Single swaps in a minibinder against bacteriophage lambda head decoration protein D

The target is bacteriophage lambda head decoration protein D.

Target sequence: MTTINTSRTTRPFNLDVGKTRKANAKVTTNTAYKIGDLLSVSAANVLTHAADASTWSVICGATLTAAEATIAAANNTEIPIYIEGIYSVESVSISGTALATNQYAAARAQATKNKIELAKV

Starting binder sequence: SNFNRFGNMALWSDARIDRQVEKNIREFVRAAAGSAATGPATPAEIERVRREVLETLLRWRRRDRRAAAQ

Predicted structure:
């Protein structure tokens, strides 16, 4: 377990390590992933990027190039995801692009449908 | 970050690299053929993905070889 020292950061990603829960899931081939990406989980436990701020359930816990994801998918290698906890809304993204401010409300509303809180810091 | 799921690749021959590339490409082609979102991969797409996978495996092997030399 790594304790985040937040006394010197202005925008930490994980806001409460004690409430963080992780799982593992498979990746989509030929698809890049970045820590903080908002993701949906298919019926086959495969991660896909959120279509928009309202269509996700977990947060990506690993950074992979598309080639790394191709290799991982081919070898049934799973990556960590965050399934529960409190995270900065400024630090999450859709397909590698941080949310625009006008997406914050939708992302925060979607988080409450899961065990996730996206807080404004 | 160093995302390497094969353990230490320092002793992988070029031939082993090539076999791993082909295994990964077979699985990519199969997955794309079953995907409603993308449909079957085109030949050009297959060759691009082949190059990218090869470059990644070679990069991972070089990193492992450097670590073994220290």
């Amino acid at each position: 377990m790594t304790t985040i020292n937040t006394s010197r950061t202005t925008r930490p990603f994980n806001l409460d390590v004690g409430k963080t829960r992780k799982a593992n899931a498979k990746v989509t081939t030929n698809t890049a992933y970045k820590i903080g990406d908002l993701l949906s989980v298919s019926a086959a436990n495969v991660l896909t990027h959120a279509a928009d701020a309202s269509t996700w359930s977990v947060i990506c816990g690993a950074t992979l190039t598309a080639a790394e994801a191709t290799i991982a998918a081919a070898n049934n290698t799973e990556i960590p995801i965050y399934i529960e906890g409190i995270y900065s809304v400024e630090s999450v993204s859709i397909s590698g692009t941080a949310l625009a401010t006008n997406q914050y409300a939708a992302a925060r509303a979607q988080a409450t449908k899961n065990k996730i809180e996206l807080a404004k810091v | 970050s160093n995302f390497n799921r094969f353990g230490n690749m320092a002793l992988w021959s070029d031939a082993r690299i090539d076999r791993q590339v082909e295994k990964n490409i077979r699985e990519f082609v199969r997955a794309a053929a079953g995907s409603a979102a993308t449909g079957p991969a085109t030949p050009a797409e297959i060759e691009r993905v082949r190059r990218e996978v090869l470059e990644t495996l070679l990069r991972w092997r070089r990193r492992d070889r450097r670590a073994a030399a220290q």

All structures, and all judgments of whether a swap helps, harms or preserves binding, are computed rather than measured.

The first design makes the swap E27D in the binder's first helix, where Glu27 rests against target Ala74. Binding drops sharply, per the model. Asp27 still meets Ala74, but the binder shifts and its Asn24 loses a hydrogen bond to target Asn75. Aspartate probably holds its charge too near this nonpolar spot, whereas glutamate can turn it toward solvent. The starting binder remains the parent, the best design so far, on which the next swap is made.

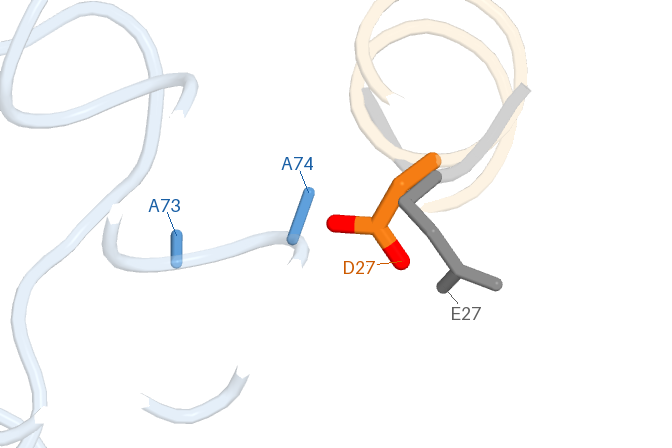
E27D is shown with the old side chain in gray, the new one in orange, and target Ala73 and Ala74 in blue. Throughout, dashed lines are the polar contacts of just the one model drawn; the text goes by what most predictions agree on, which may be fewer bonds.

F6Q changes the binder's N-terminal loop, where Phe6 lies against target Ile71 and Asn75. With this swap, the binder is predicted to hold the target far less firmly. No reliable bound arrangement emerges, so the new contacts are unknown. A polar amide is probably a poor cover for the hydrophobic Ile71.

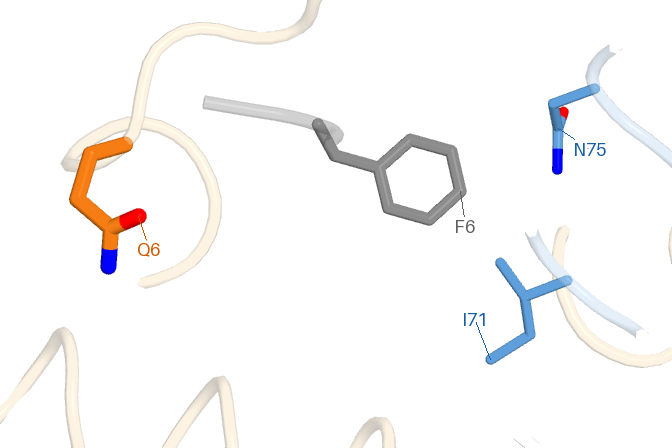
F6Q is overlaid on the parent's pose beside target Ile71 and Asn75.

F6I replaces the same ring over target Ile71 and Asn75 with a branched aliphatic side chain. The swap is expected to leave binding about unchanged, and the parent stays. Ile6 only grazes both residues, and binder Asn24 loses its hydrogen bond to Asn75. A fairly large nonpolar group appears to suffice here, even without aromatic character.

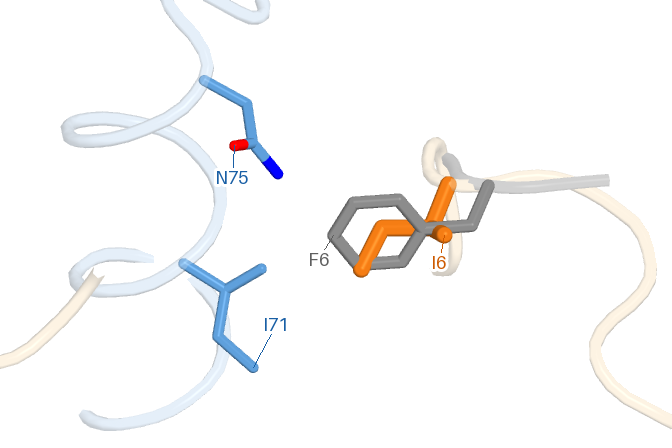
F6I is shown with target Ile71 and Asn75.

F6V puts valine in place of that phenylalanine, again facing target Ile71 and Asn75. Modelled binding falls steeply. The binder cannot be placed with confidence. Valine is one carbon smaller than isoleucine, which suggests that the position needs a minimum reach as well as hydrophobicity.

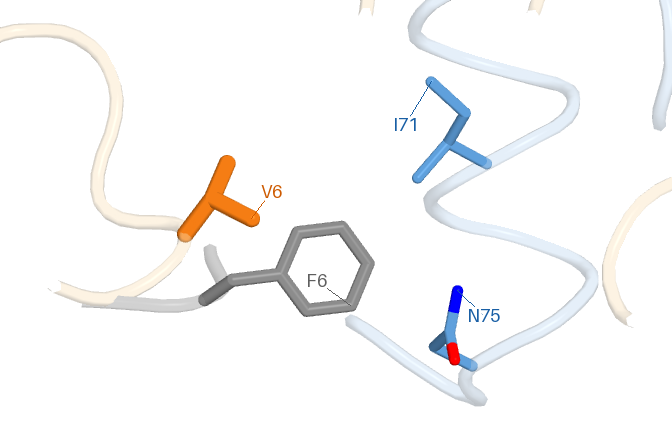
F6V is overlaid on the parent's pose beside target Ile71 and Asn75.

V53Y alters the binder's second helix, where Val53 sits against Thr70 and Ile71 of a target helix. With tyrosine, the predicted hold on the target is much weaker. The design has no dependable pose. The likely cause is crowding, as a large ring enters a space that suits a compact side chain.

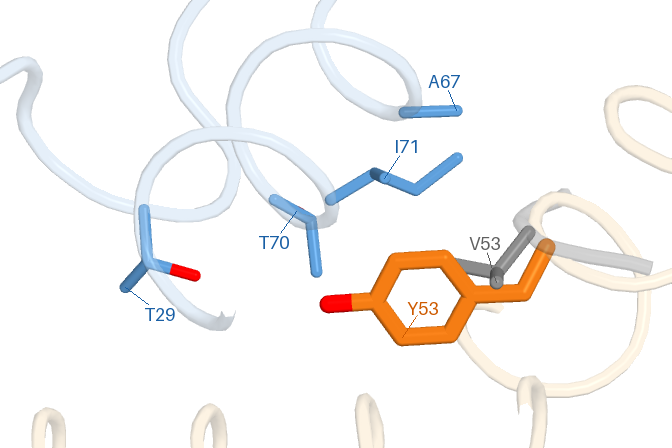
V53Y is overlaid on the parent's pose among target Thr29, Ala67, Thr70 and Ile71.

R48H, also in the second helix, replaces an arginine that only brushes Asn30 in a target loop. The expectation is that this swap greatly weakens binding. The model finds no convincing complex, and so light a contact does not readily explain the loss. Arginine's reach or charge may matter more than the parent structure suggests.

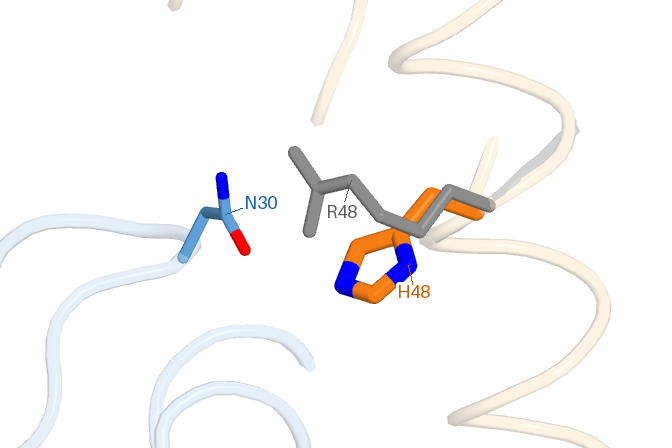
R48H is overlaid on the parent's pose near target Asn30.

E27A trims binder Glu27, which lies against target Ala74, to a methyl group. Binding rises, per the model, and this design becomes the parent. Ala27 keeps the contact with Ala74, although binder Phe3 loses its packing against target Ile79. Given the aspartate result, the gain probably comes from removing a charge beside a small nonpolar patch, rather than from shortening alone.

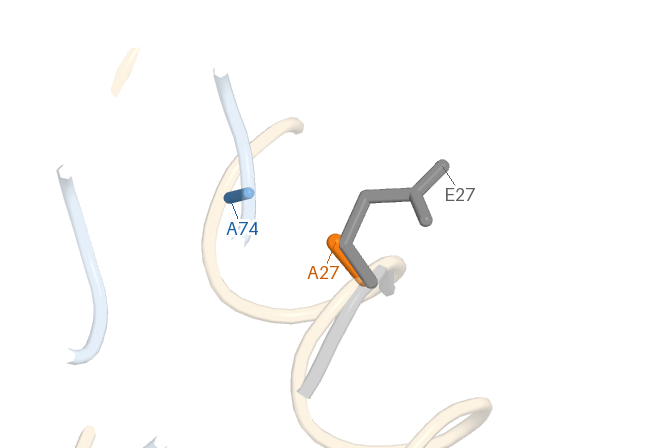
E27A is shown with target Ala74.

A31E, made on the parent that now carries E27A, changes a first-helix alanine that lightly touches target Thr29. With glutamate there, the binder is predicted to hold the target far less firmly. Its placement becomes uncertain. A longer, charged side chain may have too little room beside this target loop to stay solvated.

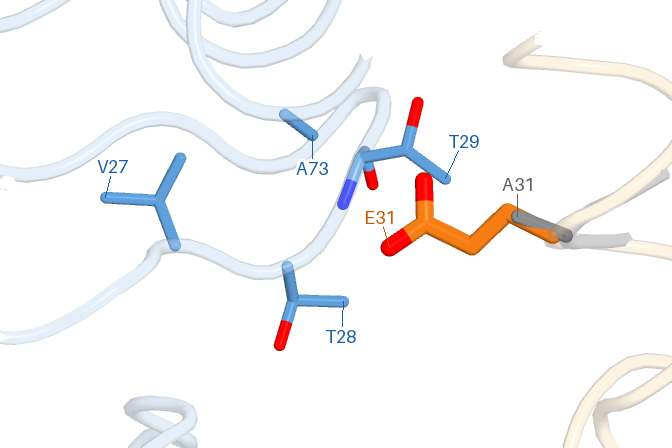
A31E is overlaid on the parent's pose near target Val27, Thr28, Thr29 and Ala73.

N24M replaces Asn24 of the binder's first helix, which contacts target Ile71 and Ala74 and forms a hydrogen bond with target Asn75. The swap is expected to weaken binding severely. No trustworthy pose is available. Methionine would match the nonpolar neighbors chemically, so its length is the more plausible problem.

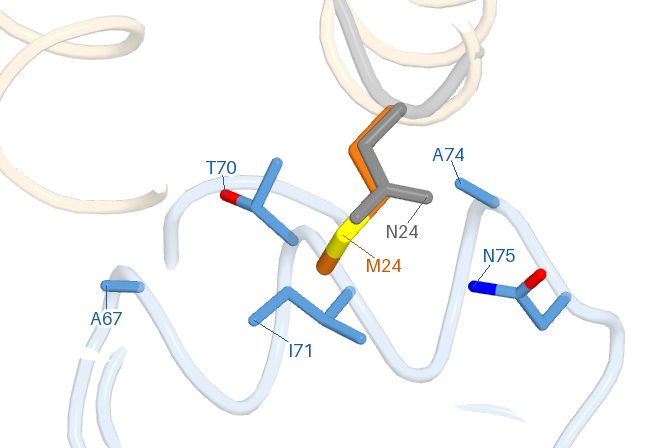
N24M is overlaid on the parent's pose among target Ala67, Thr70, Ile71, Ala74 and Asn75.

N24R exchanges the same asparagine, with its contacts to target Ile71, Ala74 and Asn75, for arginine. Computed binding drops sharply. Again the model settles on no clear complex. Arginine can donate hydrogen bonds yet also fares badly, which supports the idea that long side chains do not fit between these helices.

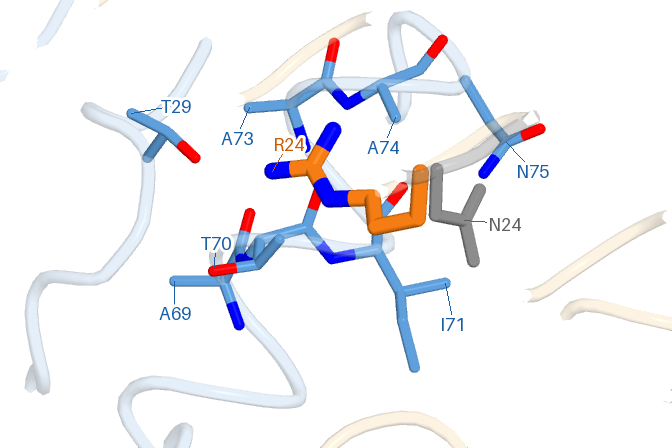
N24R is overlaid on the parent's pose, with target residues including Thr70, Ile71, Ala74 and Asn75.

W60K changes the second-helix tryptophan that covers target Glu68 and Ile71. With lysine, the modelled grip on the target is much looser. The new contacts cannot be assigned reliably. Although lysine could in principle pair with Glu68, it probably cannot replace the broad surface that the indole ring lays over Ile71.

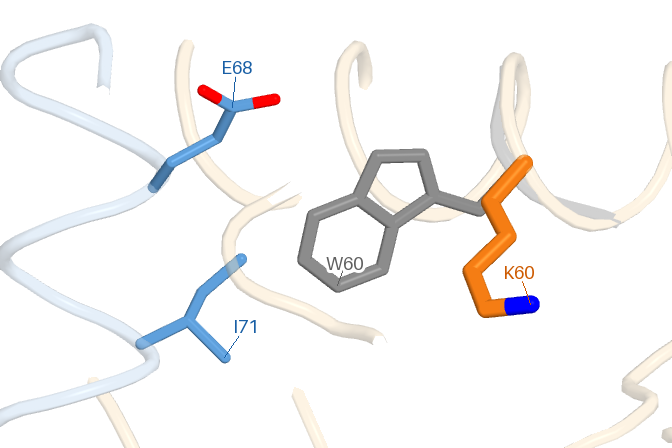
W60K is overlaid on the parent's pose beside target Glu68 and Ile71.

F28Y adds a hydroxyl to Phe28, a first-helix residue resting on target Thr29 and Asn30. The prediction is that binding stays about the same, and the swap is not carried forward. Tyr28 keeps both contacts, while binder Arg5 loses a hydrogen bond to target Thr77. The ring common to both residues seems to do the work.

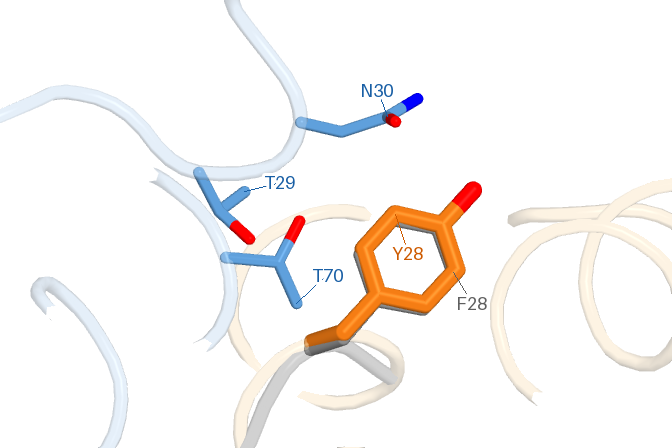
F28Y is shown with target Thr29, Asn30 and Thr70.

V53Y is now made on the E27A parent, where binder Val53 still meets target Thr70 and Ile71. Binding falls far below the parent's, per the model. As before, no credible pose results. The change at binder position 27 apparently opens no room for a ring here.

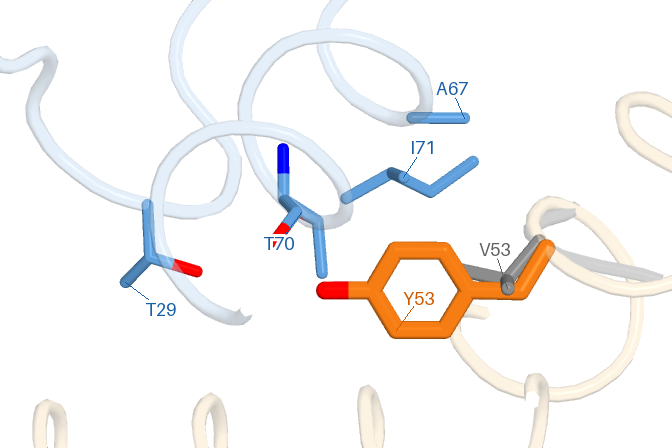
V53Y is overlaid on the current parent's pose among target Thr29, Ala67, Thr70 and Ile71.

N24S substitutes serine for binder Asn24, which lies against target Ile71 and Ala74 and bonds to target Asn75. With this swap, the binder is predicted to hold the target more firmly, and the design becomes the parent. Ser24 only skims target Thr70, Ile71 and Ala74, and the hydrogen bonds to Asn75 from this position and from binder Gln20 are gone. In exchange, binder Lys23 gains contact with Ala74 and binder Val53 with target Ala67. A smaller residue plausibly lets the helices seat more snugly, consistent with the methionine and arginine results.

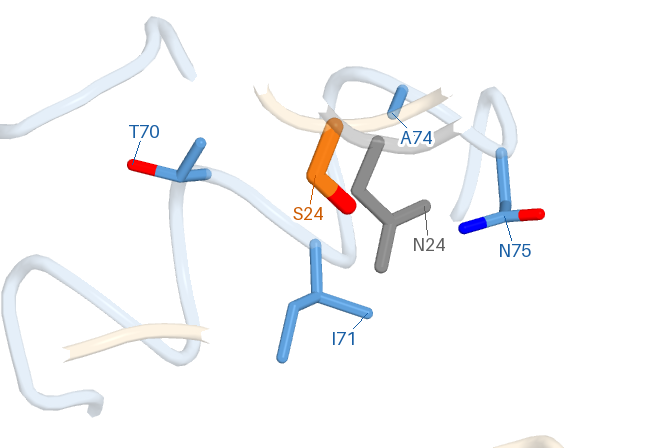
N24S is shown with target Thr70, Ile71, Ala74 and Asn75.

A36G, made on the parent carrying E27A and N24S, changes a residue in the loop between the binder's helices that has no stable contact with the target. Binding is expected to stay essentially unchanged, and the parent is kept. Gly36 makes no lasting contact either, which probably explains the neutral result.

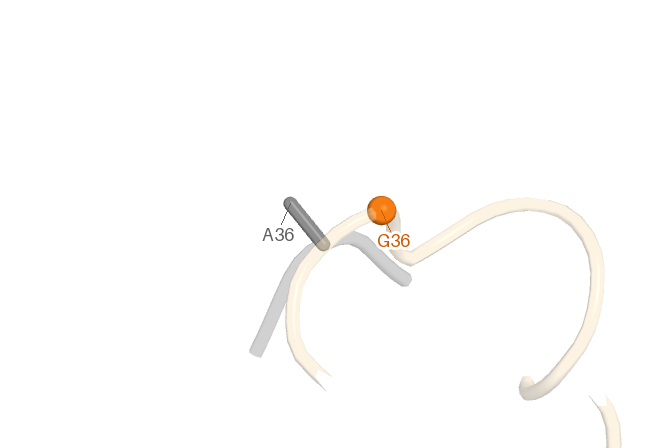
A36G is shown, with no target residue near enough to draw.

L57M replaces a second-helix leucine that presses against target Ile71. Modelled binding holds steady, so the parent retains leucine. Met57 keeps the Ile71 contact, and binder Gln20 regains its hydrogen bond to target Asn75 without evident benefit. These two similarly sized hydrophobic side chains appear to serve about equally well.

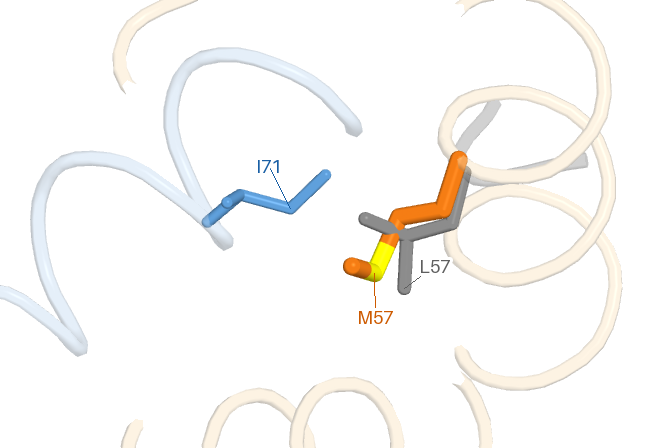
L57M is shown with target Ile71.

S1N changes the binder's N-terminal serine, which forms a hydrogen bond with the backbone of target Thr63. With asparagine, the binder is predicted to hold the target about as firmly, and the parent stands. Asn1 loses the bond and makes only glancing contact with Thr63. A hydrogen bond at a presumably mobile chain end may be worth little.

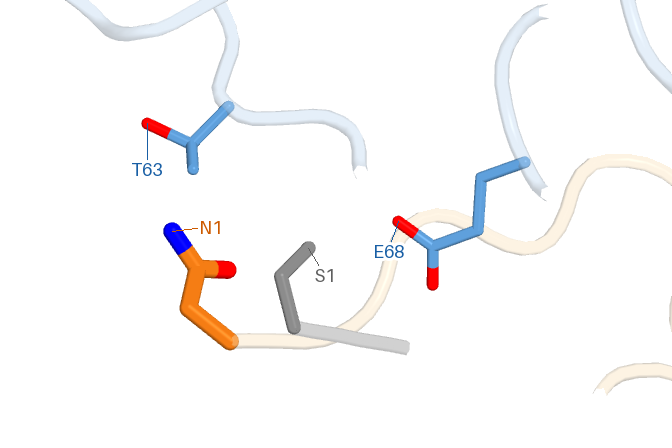
S1N is shown with target Thr63 and Glu68.

S1Q puts glutamine in place of the same serine, bonded in the parent to the backbone of target Thr63. The swap is expected to make little difference to binding and is not adopted. Gln1 has no persistent contact with the target, further suggesting that this bond is dispensable.

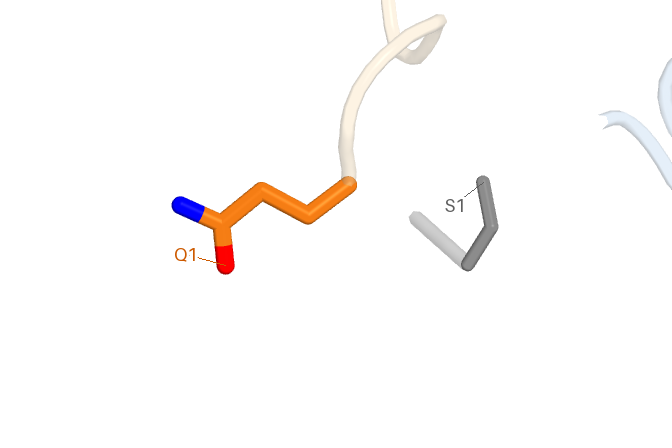
S1Q is shown with the parent laid onto the new pose and no target residue near enough to draw.

The best design overall carries E27A and N24S. It is predicted to bind far better than the starting binder, and its interface is modelled with confidence.

Final binder sequence: SNFNRFGNMALWSDARIDRQVEKSIRAFVRAAAGSAATGPATPAEIERVRREVLETLLRWRRRDRRAAAQ

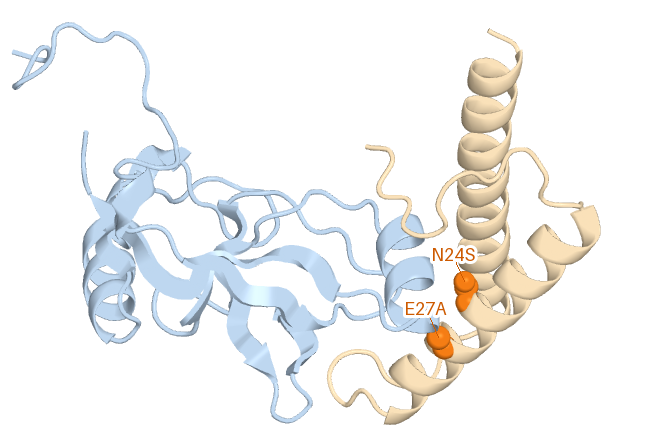
The whole final complex is shown with the target in pale blue, the binder in pale orange, and the side chains changed by E27A and N24S as orange spheres.

The predictions favor a binder that surrounds target Ile71 with largely nonpolar surface, supplied here by Phe6, Val53, Thr56, Leu57 and Trp60. Binder position 6 needs a sizeable hydrophobic residue, with phenylalanine or isoleucine preferred to valine or glutamine. Position 53 favors compact valine over tyrosine, position 57 accepts leucine or methionine, and position 60 favors tryptophan over lysine. Where the binder's first helix passes target Ala74 and Thr29, small uncharged residues do best: serine at 24 and alanine at 27 and 31, alongside a phenylalanine or tyrosine ring at 28.

Around this core, binder Arg48 forms a hydrogen bond with target Asn30 in the final model and is strongly preferred to histidine. Binder Phe3 nestles among target Leu64, Ala72, Thr77 and Ile79, binder Arg5 bonds to the backbone of target Glu78, binder Lys23 bonds to target Asn75, and binder Arg59 forms a salt bridge with target Glu68, although no swap tests these four. Binder positions 1 and 36 tolerate the swaps tried. The predictions argue against long side chains at 24, acidic ones at 27 and 31, a bulky ring at 53, and polar replacements for the rings that cover target Ile71.